Designing an antibody Fv against a water stress and hypersensitive response domain

The target was a water stress and hypersensitive response domain-containing protein from Pseudomonadaceae. Its site combined a helical face of hydrophobic and basic side chains with neighbouring strands and a proline-containing C-terminal tail.

Target sequence: MLCHAPIRRISRAVVLLGLLSSLAGCSTWFSGDFQDPRVQLTDVEIIKARLLEQQFMLRFRIDNPNERSLPVRGLIYTVHLNDVELASGESSGWTTVPAHGSDYYEVPIHTNLWRHMKYIVRLLEKPDRPIAYRLEGELKTGMLLGRRVHIATNGEIIPGNFIPE

Starting Fv: VH: EVKLLESGGGLVKPGGSLKLSCTASGIILYYSFMSWVRQIPEKRLEWVASIFGGITNDYPDSVAGRFTISRDNVRNILYLQMSSLRSEDTALYYCARLLELPYWGQGTLVTVSS VL: DIVMTQAAFSNPVTLGTSASISCRSTKSVSPSDDNTFFYWYLQKPGQSPQLLIYQISNRASGVPNRFSSSGSGTDFTLRISRVEAEDVGVYYCAQLYNGRETFGGGTKLEIK

Predicted starting complex, target first:
Amino acid sequence: MLCHAPIRRISRAVVLLGLLSSLAGCSTWFSGDFQDPRVQLTDVEIIKARLLEQQFMLRFRIDNPNERSLPVRGLIYTVHLNDVELASGESSGWTTVPAHGSDYYEVPIHTNLWRHMKYIVRLLEKPDRPIAYRLEGELKTGMLLGRRVHIATNGEIIPGNFIPE
Amino acid sequence: EVKLLESGGGLVKPGGSLKLSCTASGIILYYSFMSWVRQIPEKRLEWVASIFGGITNDYPDSVAGRFTISRDNVRNILYLQMSSLRSEDTALYYCARLLELPYWGQGTLVTVSS
Amino acid sequence: DIVMTQAAFSNPVTLGTSASISCRSTKSVSPSDDNTFFYWYLQKPGQSPQLLIYQISNRASGVPNRFSSSGSGTDFTLRISRVEAEDVGVYYCAQLYNGRETFGGGTKLEIK
Repeated sequence: MLCHAPIRRISRAVVLLGLLSSLAGCSTWFSGDFQDPRVQLTDVEIIKARLLEQQFMLRFRIDNPNERSLPVRGLIYTVHLNDVELASGESSGWTTVPAHGSDYYEVPIHTNLWRHMKYIVRLLEKPDRPIAYRLEGELKTGMLLGRRVHIATNGEIIPGNFIPE
Repeated sequence: EVKLLESGGGLVKPGGSLKLSCTASGIILYYSFMSWVRQIPEKRLEWVASIFGGITNDYPDSVAGRFTISRDNVRNILYLQMSSLRSEDTALYYCARLLELPYWGQGTLVTVSS
Repeated sequence: DIVMTQAAFSNPVTLGTSASISCRSTKSVSPSDDNTFFYWYLQKPGQSPQLLIYQISNRASGVPNRFSSSGSGTDFTLRISRVEAEDVGVYYCAQLYNGRETFGGGTKLEIK
């Protein structure tokens, strides 16, 4: 804490001293009693549903069990139905989760359903058969030598259960 | 066994409206890539609309703004609402499932004549 | 905009011999494409189009093995060995891409 002086004073001849202070302070932070944050998918919002373009907003809750605030710098993700990758991408949005607190992190996902239509048609030939979904990702946390936290959520959907009126 | 039965065709004056129906069995329309295709006898086939799940496609310029595809998921019925009809819309209208294994109905005749 | 081109008539054939029907597309299609669908249909007089071939070379259920299809890129050929009288009709190629379907103008099978 006391070794993390504001970086903006670093632009002068004090740069060398600042680097040394950062190494000492930062190494203690990254090697201490760090606990991985808890990440839960809490909401999926459909933004656009055109044949050639679908947009979804995924909303994650991030719980920080640590004594220090936790920077979150991005999320690398993949989405699968069964063994077929439907989407992958990276969010580089920045947020900071308070010590012993929670915050939300939103990730836009873009898909093109037409690219996968042969596969989707085969799945829908048996609409009472479960389809496994898997969302996997790595949450980029921390500062310079930050930790990547693996996240995963999975389940099954039965297409026949989702016919709107 | 898939069955598609079109109905609602008939004689209508230019500028009029008509709603075609396609009753389906053996498939669930919500999970199917469905289309309407029309044909003047012994002339080429022309795609006019398609729908898949909660997603609709654009229409070809020949019918855009005048035709609307829709679906009743409970009754498993596909519709084509036609308005501002013109003599060149006179055709046999087919209901079809596309993609891997296309299947076509028998068609319903629409005649636009004064 | 995709254009599919067919000759209006086949070369005339004698019953029991082979026929070939060609289709050219302005958009390239490959068997490995996952987002383009290519079909051959037969329309007999007074009937709706019947699926013969899907995905360039696969026969639909119930279609005799004397029908075959090949092609890649922009050129596709439907071949009928041992033409029978019931093969008479108009043959259409079709392509479904980006949710839009395009048809060839049809080729009438002509028997001597």

All structures and binding outcomes here were predicted by computer, and none was measured. Numbering is sequential along each chain, with no antibody scheme; binder residues carry VH or VL, and residues without a prefix are the target's.

In the starting design, the first reference, CDR-H3 and CDR-L1 lay against the helix around Trp114, Met117 and Lys118. CDR-H2 reached Ala49 to Leu51, while CDR-H1 met the tail from Pro159 to Pro164.

Under VH F33Y, predicted binding was worse. In CDR-H1, VH Phe33 had rested against Leu51 and Trp114, where an added hydroxyl may have been hard to bury. The candidate could not be placed reliably, so that explanation remained an inference.

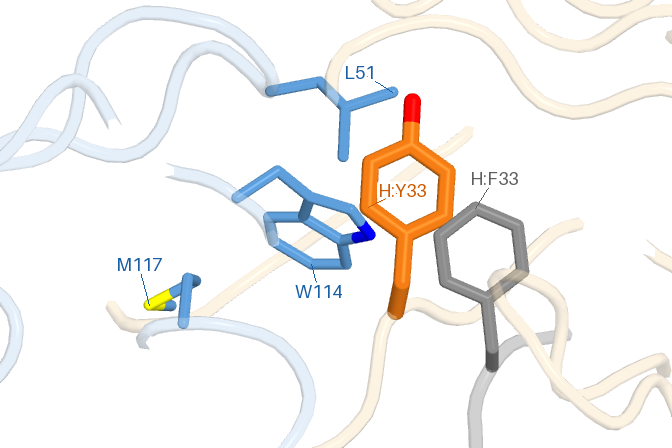
VH F33Y is shown near Leu51, Trp114 and Met117, with the old side chain gray, the new one orange and target residues blue. Only one of the repeated predictions is pictured each time, with dashes for its possible hydrogen bonds; the text goes by what most predictions agree on, which may be fewer bonds.

The VL D34F and T36R mutations were predicted to hurt binding badly. In CDR-L1, VL Asp34 had only grazed Arg115, Met117 and Lys118, and VL Thr36 had brushed Lys118. No dependable pose emerged, but removing an acid and adding a base beside this positive patch plausibly created repulsion.

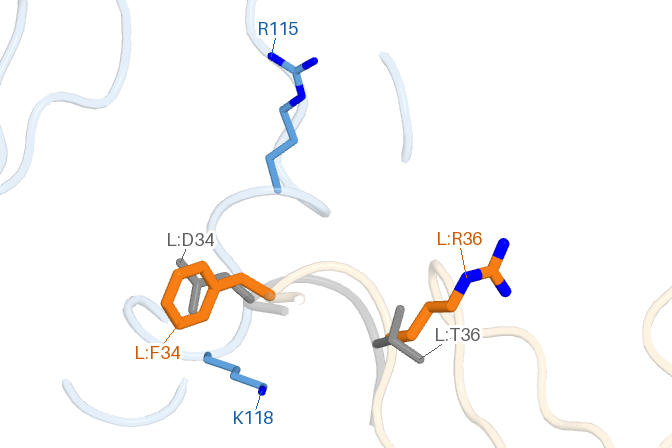
VL D34F and T36R are laid onto the earlier pose beside Arg115 and Lys118.

After VL D34T and N98Y, the Fv was expected to bind more loosely. VL Thr34 settled against Arg115, but in CDR-L3, VL Tyr98 hardly reached Leu52, which the asparagine had packed against. The pose shifted, and despite gains elsewhere, CDR-H2 lost contacts with Arg50, Leu51 and Leu124, perhaps the greater cost.

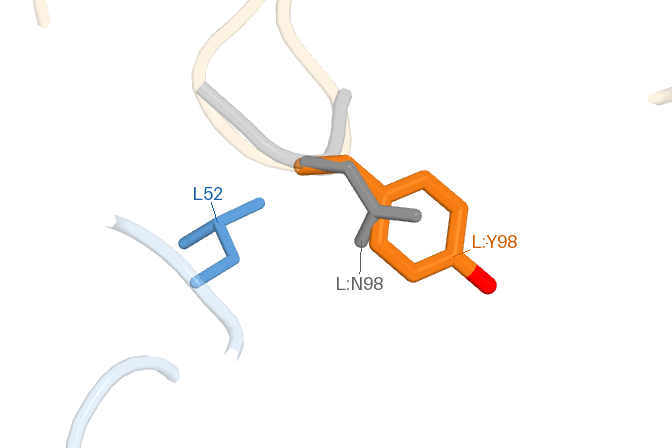
VL N98Y appears beside Leu52, with the old binder laid onto the new pose.

The computed verdict on VH L101F with VL F37Y was improved binding, and this candidate became the reference. In CDR-L1, VL Tyr37 kept Trp114 and Lys118, gave up Met117 and added a hydrogen bond to the Lys118 backbone. Lys118 also gained a salt bridge from VL Asp34 and packing from VH Glu100. VH residue 101 in CDR-H3 made no lasting target contact in either form, though an indirect contribution could not be excluded.

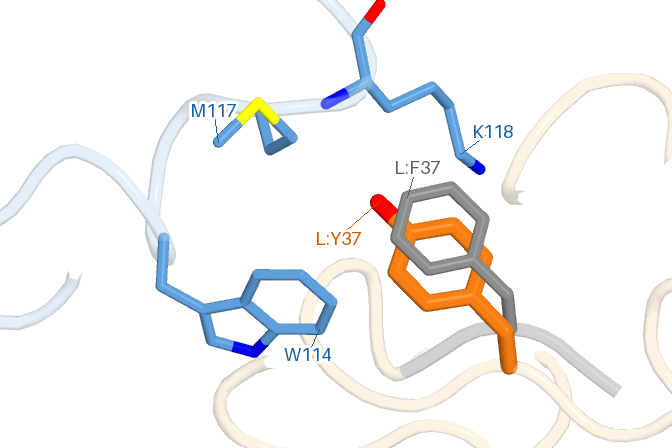
VL F37Y is shown with Trp114, Met117 and Lys118.

The candidate carrying VL N98I and G99S was modelled as binding far more loosely than the reference. VL Asn98 had leaned on Leu52, while VL Gly99 had skimmed Leu51 and Trp114. A branched side chain and the loss of a flexible glycine may have distorted CDR-L3, but no trustworthy pose was available to show it.

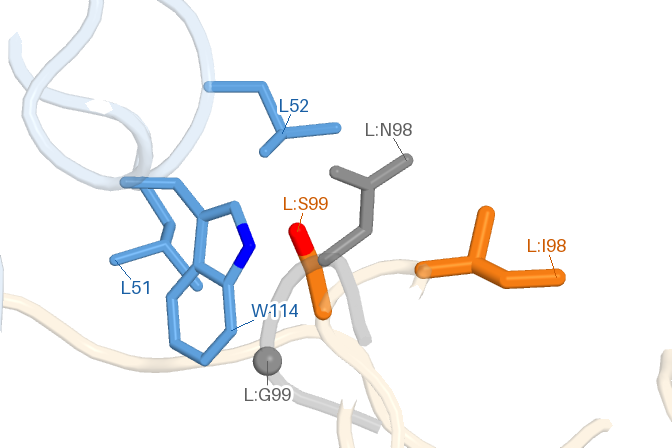
VL N98I and G99S are laid onto the earlier pose near Leu51, Leu52 and Trp114.

Under VH G54F, predicted binding was better, and the mutation was carried forward. This CDR-H2 glycine had made no stable contact, whereas the phenyl ring lay among Ile46, Ala49, Gln54, Phe56 and Leu113. It apparently filled a largely hydrophobic pocket between the strands and the helix. Nearby, VH Thr56 gained a main-chain hydrogen bond with Ala49, and VH Ile55 exchanged Ala49 for Gln54 and Leu113.

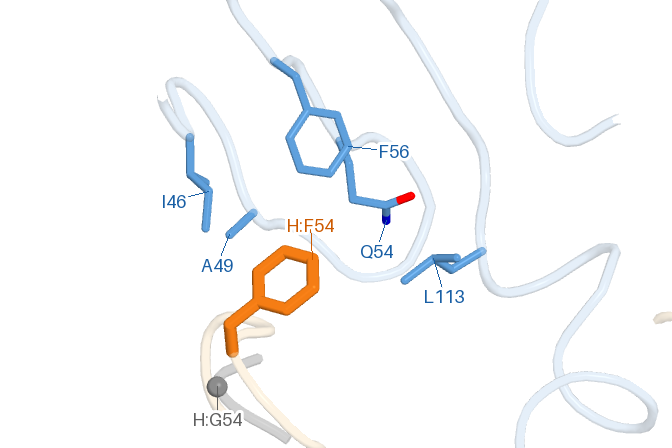
VH G54F is shown with Ile46, Ala49, Gln54, Phe56 and Leu113 of the target.

The pairing of VH L99W with VL G99I hurt predicted binding. In CDR-H3, VH Leu99 had touched Trp114 and Met117; the tryptophan kept Met117 and reached Lys118 and Val121, but left Trp114. VL Ile99 merely brushed Leu51, and VH Ile55 lost Gln54 and Leu113. Extra bulk near Trp114 may have disturbed the fit, through either mutation.

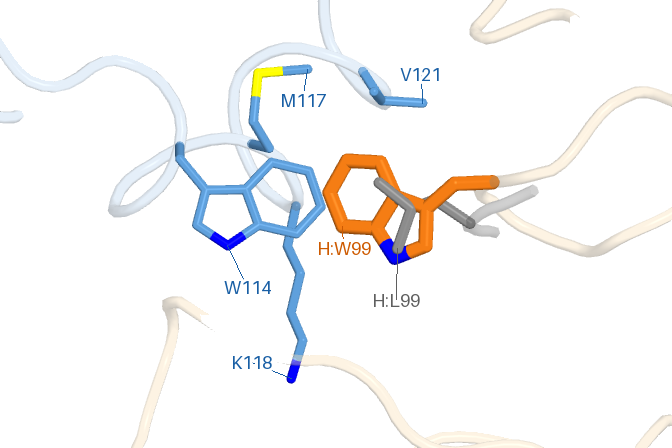
VH L99W appears with Trp114, Met117, Lys118 and Val121.

After VH Y31W and F54Y, the Fv was expected to bind less tightly. In CDR-H1, VH Trp31 preserved the tyrosine's contacts with Leu124 and Pro159, including the backbone hydrogen bond, but lost Ile163. VH Tyr54 left the pocket for Pro164, and the main-chain bond to Ala49 disappeared. The pocket seemed to tolerate a hydroxyl poorly, although this candidate did not separate the two effects.

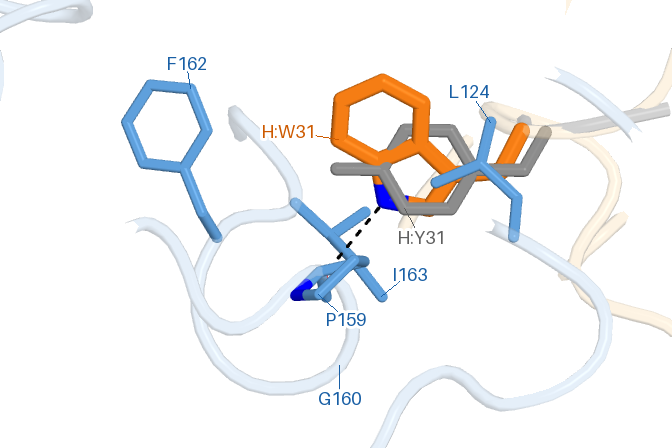
VH Y31W is shown with Leu124, Pro159, Gly160, Phe162 and Ile163.

The modelled verdict on VH F54G with VL Y37F, both reversions, was reduced binding. Glycine emptied the pocket, and VH Ile55 lost Gln54 and Leu113. VL Phe37 touched Trp114 and Lys118, whereas the tyrosine in this reference had touched only Trp114. The contacts therefore pointed to the missing VH ring as the likelier cause.

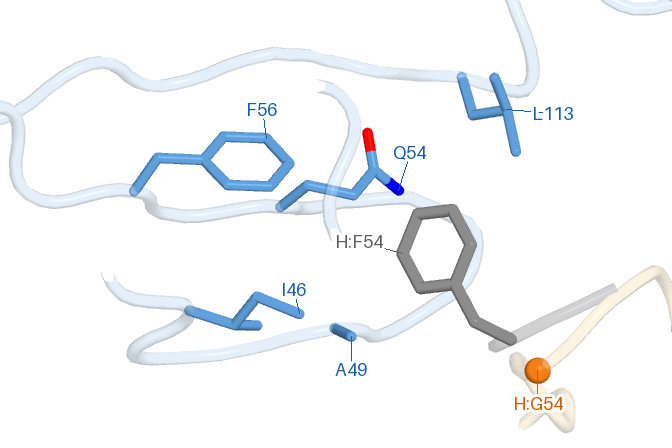
VH F54G appears with target residues Ile46, Ala49, Gln54, Phe56 and Leu113.

With VH F54D and VL Y37F, predicted binding came out far looser than the reference. VH Asp54 only grazed Pro164, and VH Thr56 lost its hydrogen bonds to Ala49. This candidate differed from the preceding one only at VH position 54, so aspartate appeared worse than no side chain at all, probably because a charge is costly to bring near a nonpolar pocket.

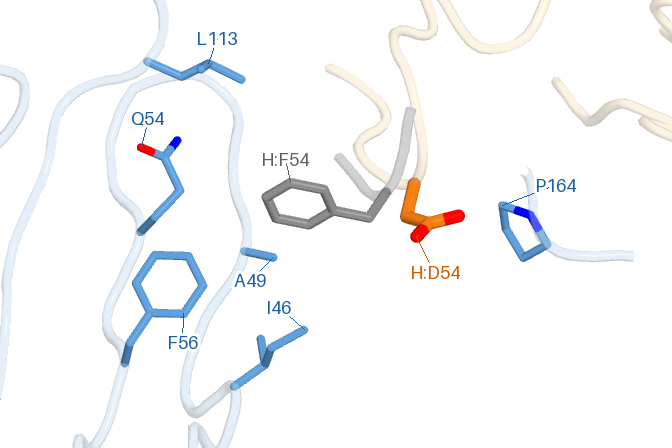
VH F54D is shown with target residues Ile46, Ala49, Gln54, Phe56, Leu113 and Pro164.

The VH Y31I and L99W mutations severely hurt computed binding. VH Ile31 lay against Val121, Leu124 and Glu125, abandoning Ile163 and both the packing and the hydrogen bond at Pro159. VH Trp99 retained Trp114 this time, and VH Asp58 gained a salt bridge with Arg50. Neither rescued the candidate, which suggested that the hold on the tail mattered.

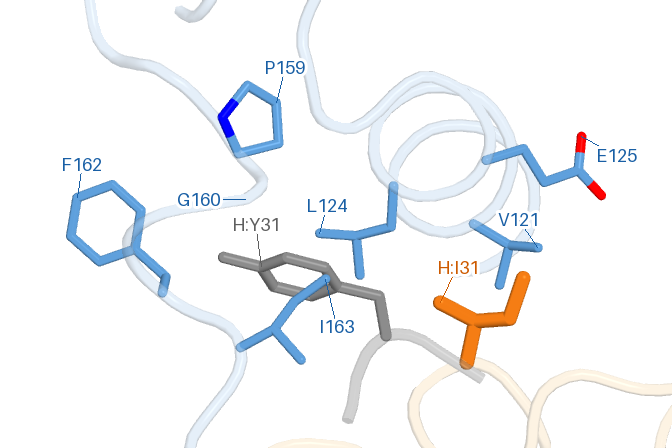
VH Y31I appears with Val121, Leu124, Glu125 and tail residues including Pro159 and Ile163.

After VH Y31I and F52M, the Fv was predicted to bind much more loosely. VH Ile31 kept Leu124 and Ile163 but again lost Pro159, having no side-chain donor for its carbonyl. In CDR-H2, VH Met52 touched Met117 as the phenylalanine had. Two large losses sharing VH Y31I cast suspicion on it, though it was never tested alone.

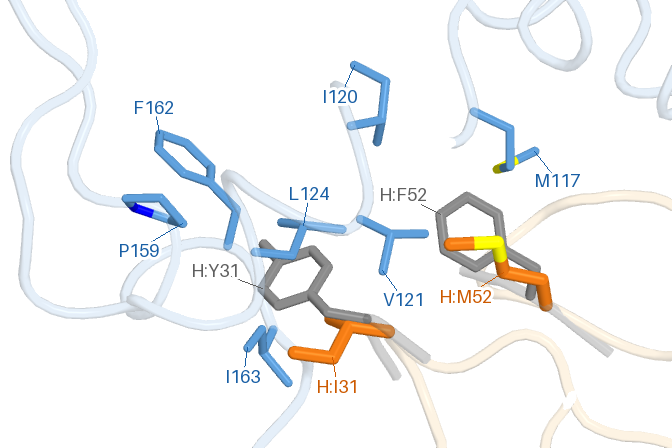
VH Y31I and F52M are shown with target residues including Met117, Leu124, Pro159 and Ile163.

Under VH T56E and VL T36S, modelled binding improved, and both mutations entered the reference. In CDR-H2, VH Glu56 kept the main-chain bond with Ala49 and replaced the threonine's side-chain hydrogen bond with packing on that residue. It formed no salt bridge with nearby Arg50. VL residue 36 had no persistent contact before or after, while VL Asn98 gained a hydrogen bond to Trp114. With some packing lost elsewhere, the contacts did not clearly explain the gain.

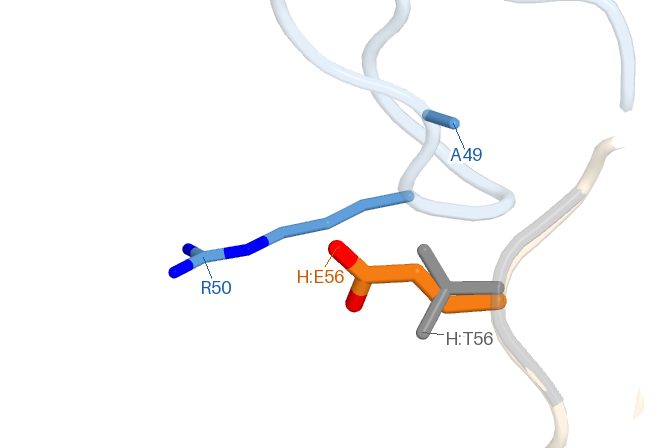
VH T56E appears beside Ala49 and Arg50.

The predicted verdict on VH I28P was essentially unchanged binding, so the reference stood. In CDR-H1, the proline kept the isoleucine's contact with Pro127 but lost Ile163. VH Tyr31 picked up Pro127, which may have compensated.

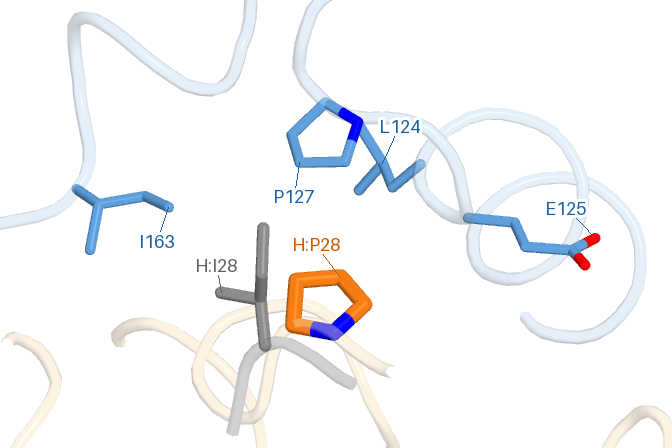
VH I28P is shown with Leu124, Glu125, Pro127 and Ile163.

The candidate with VH Y30M and F33L was computed to bind more loosely than the reference. VH Tyr30 had covered Ile163 and Pro164, but the methionine turned to Ala13. VH Leu33 held Trp114 without reaching Leu51, and VL Asn98 lost its bond to Trp114. The aromatic rings probably covered these surfaces better, though the share of each mutation was unresolved.

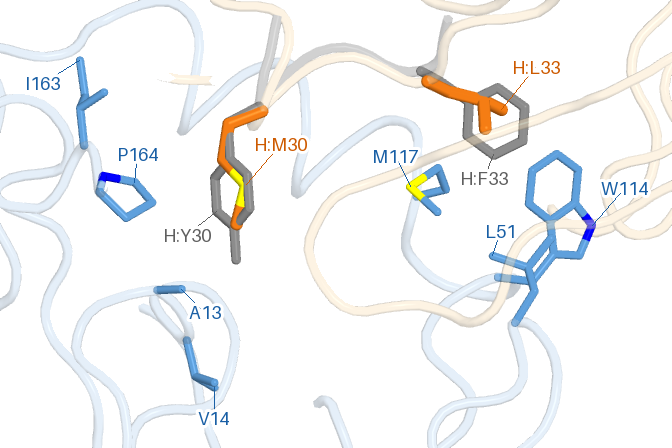
VH Y30M and F33L appear with target residues including Ala13, Leu51, Trp114, Ile163 and Pro164.

The best design thus carried VH G54F, T56E and L101F with VL T36S and F37Y. It was predicted to bind far better than the starting Fv, with a confidently modelled interface.

Final Fv: VH: EVKLLESGGGLVKPGGSLKLSCTASGIILYYSFMSWVRQIPEKRLEWVASIFGFIENDYPDSVAGRFTISRDNVRNILYLQMSSLRSEDTALYYCARLLEFPYWGQGTLVTVSS VL: DIVMTQAAFSNPVTLGTSASISCRSTKSVSPSDDNSYFYWYLQKPGQSPQLLIYQISNRASGVPNRFSSSGSGTDFTLRISRVEAEDVGVYYCAQLYNGRETFGGGTKLEIK

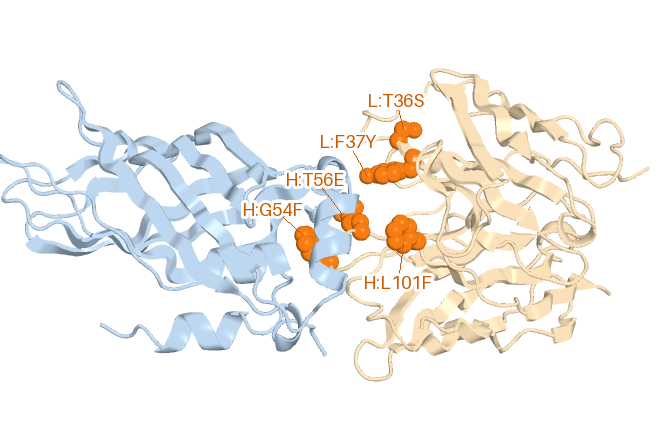
The whole final complex is shown with the target pale blue, the binder pale orange and side chains that differ from the start as orange spheres.

Overall, the predictions favored a binder that held the strands, helix and tail together. The clearest preference was phenylalanine at VH 54, in the pocket by Ile46, Phe56 and Leu113, accompanied by a main-chain bond from VH 56 to Ala49. At the tail they favored tyrosines at VH 30 and 31, the latter bonding to the Pro159 backbone. Around Trp114 and Met117 they favored hydrophobic packing from VH Phe33, VH Phe52, VH Leu99 and VL Tyr37, with hydrogen bonds from VL Asn35 and VL Asn98. Acidic VL Asp34 and VH Glu100 faced the basic edge formed by Arg115, Lys118 and Arg122.

The predictions disfavored a hydroxyl at VH 33 and an acid at VH 54. On the weaker evidence of paired mutations, they also argued against glycine or tyrosine at VH 54, replacing either CDR-H1 tyrosine, tryptophan at VH 99, enlarging VL Asn98 or VL Gly99, and making CDR-L1 more positive beside the basic helix.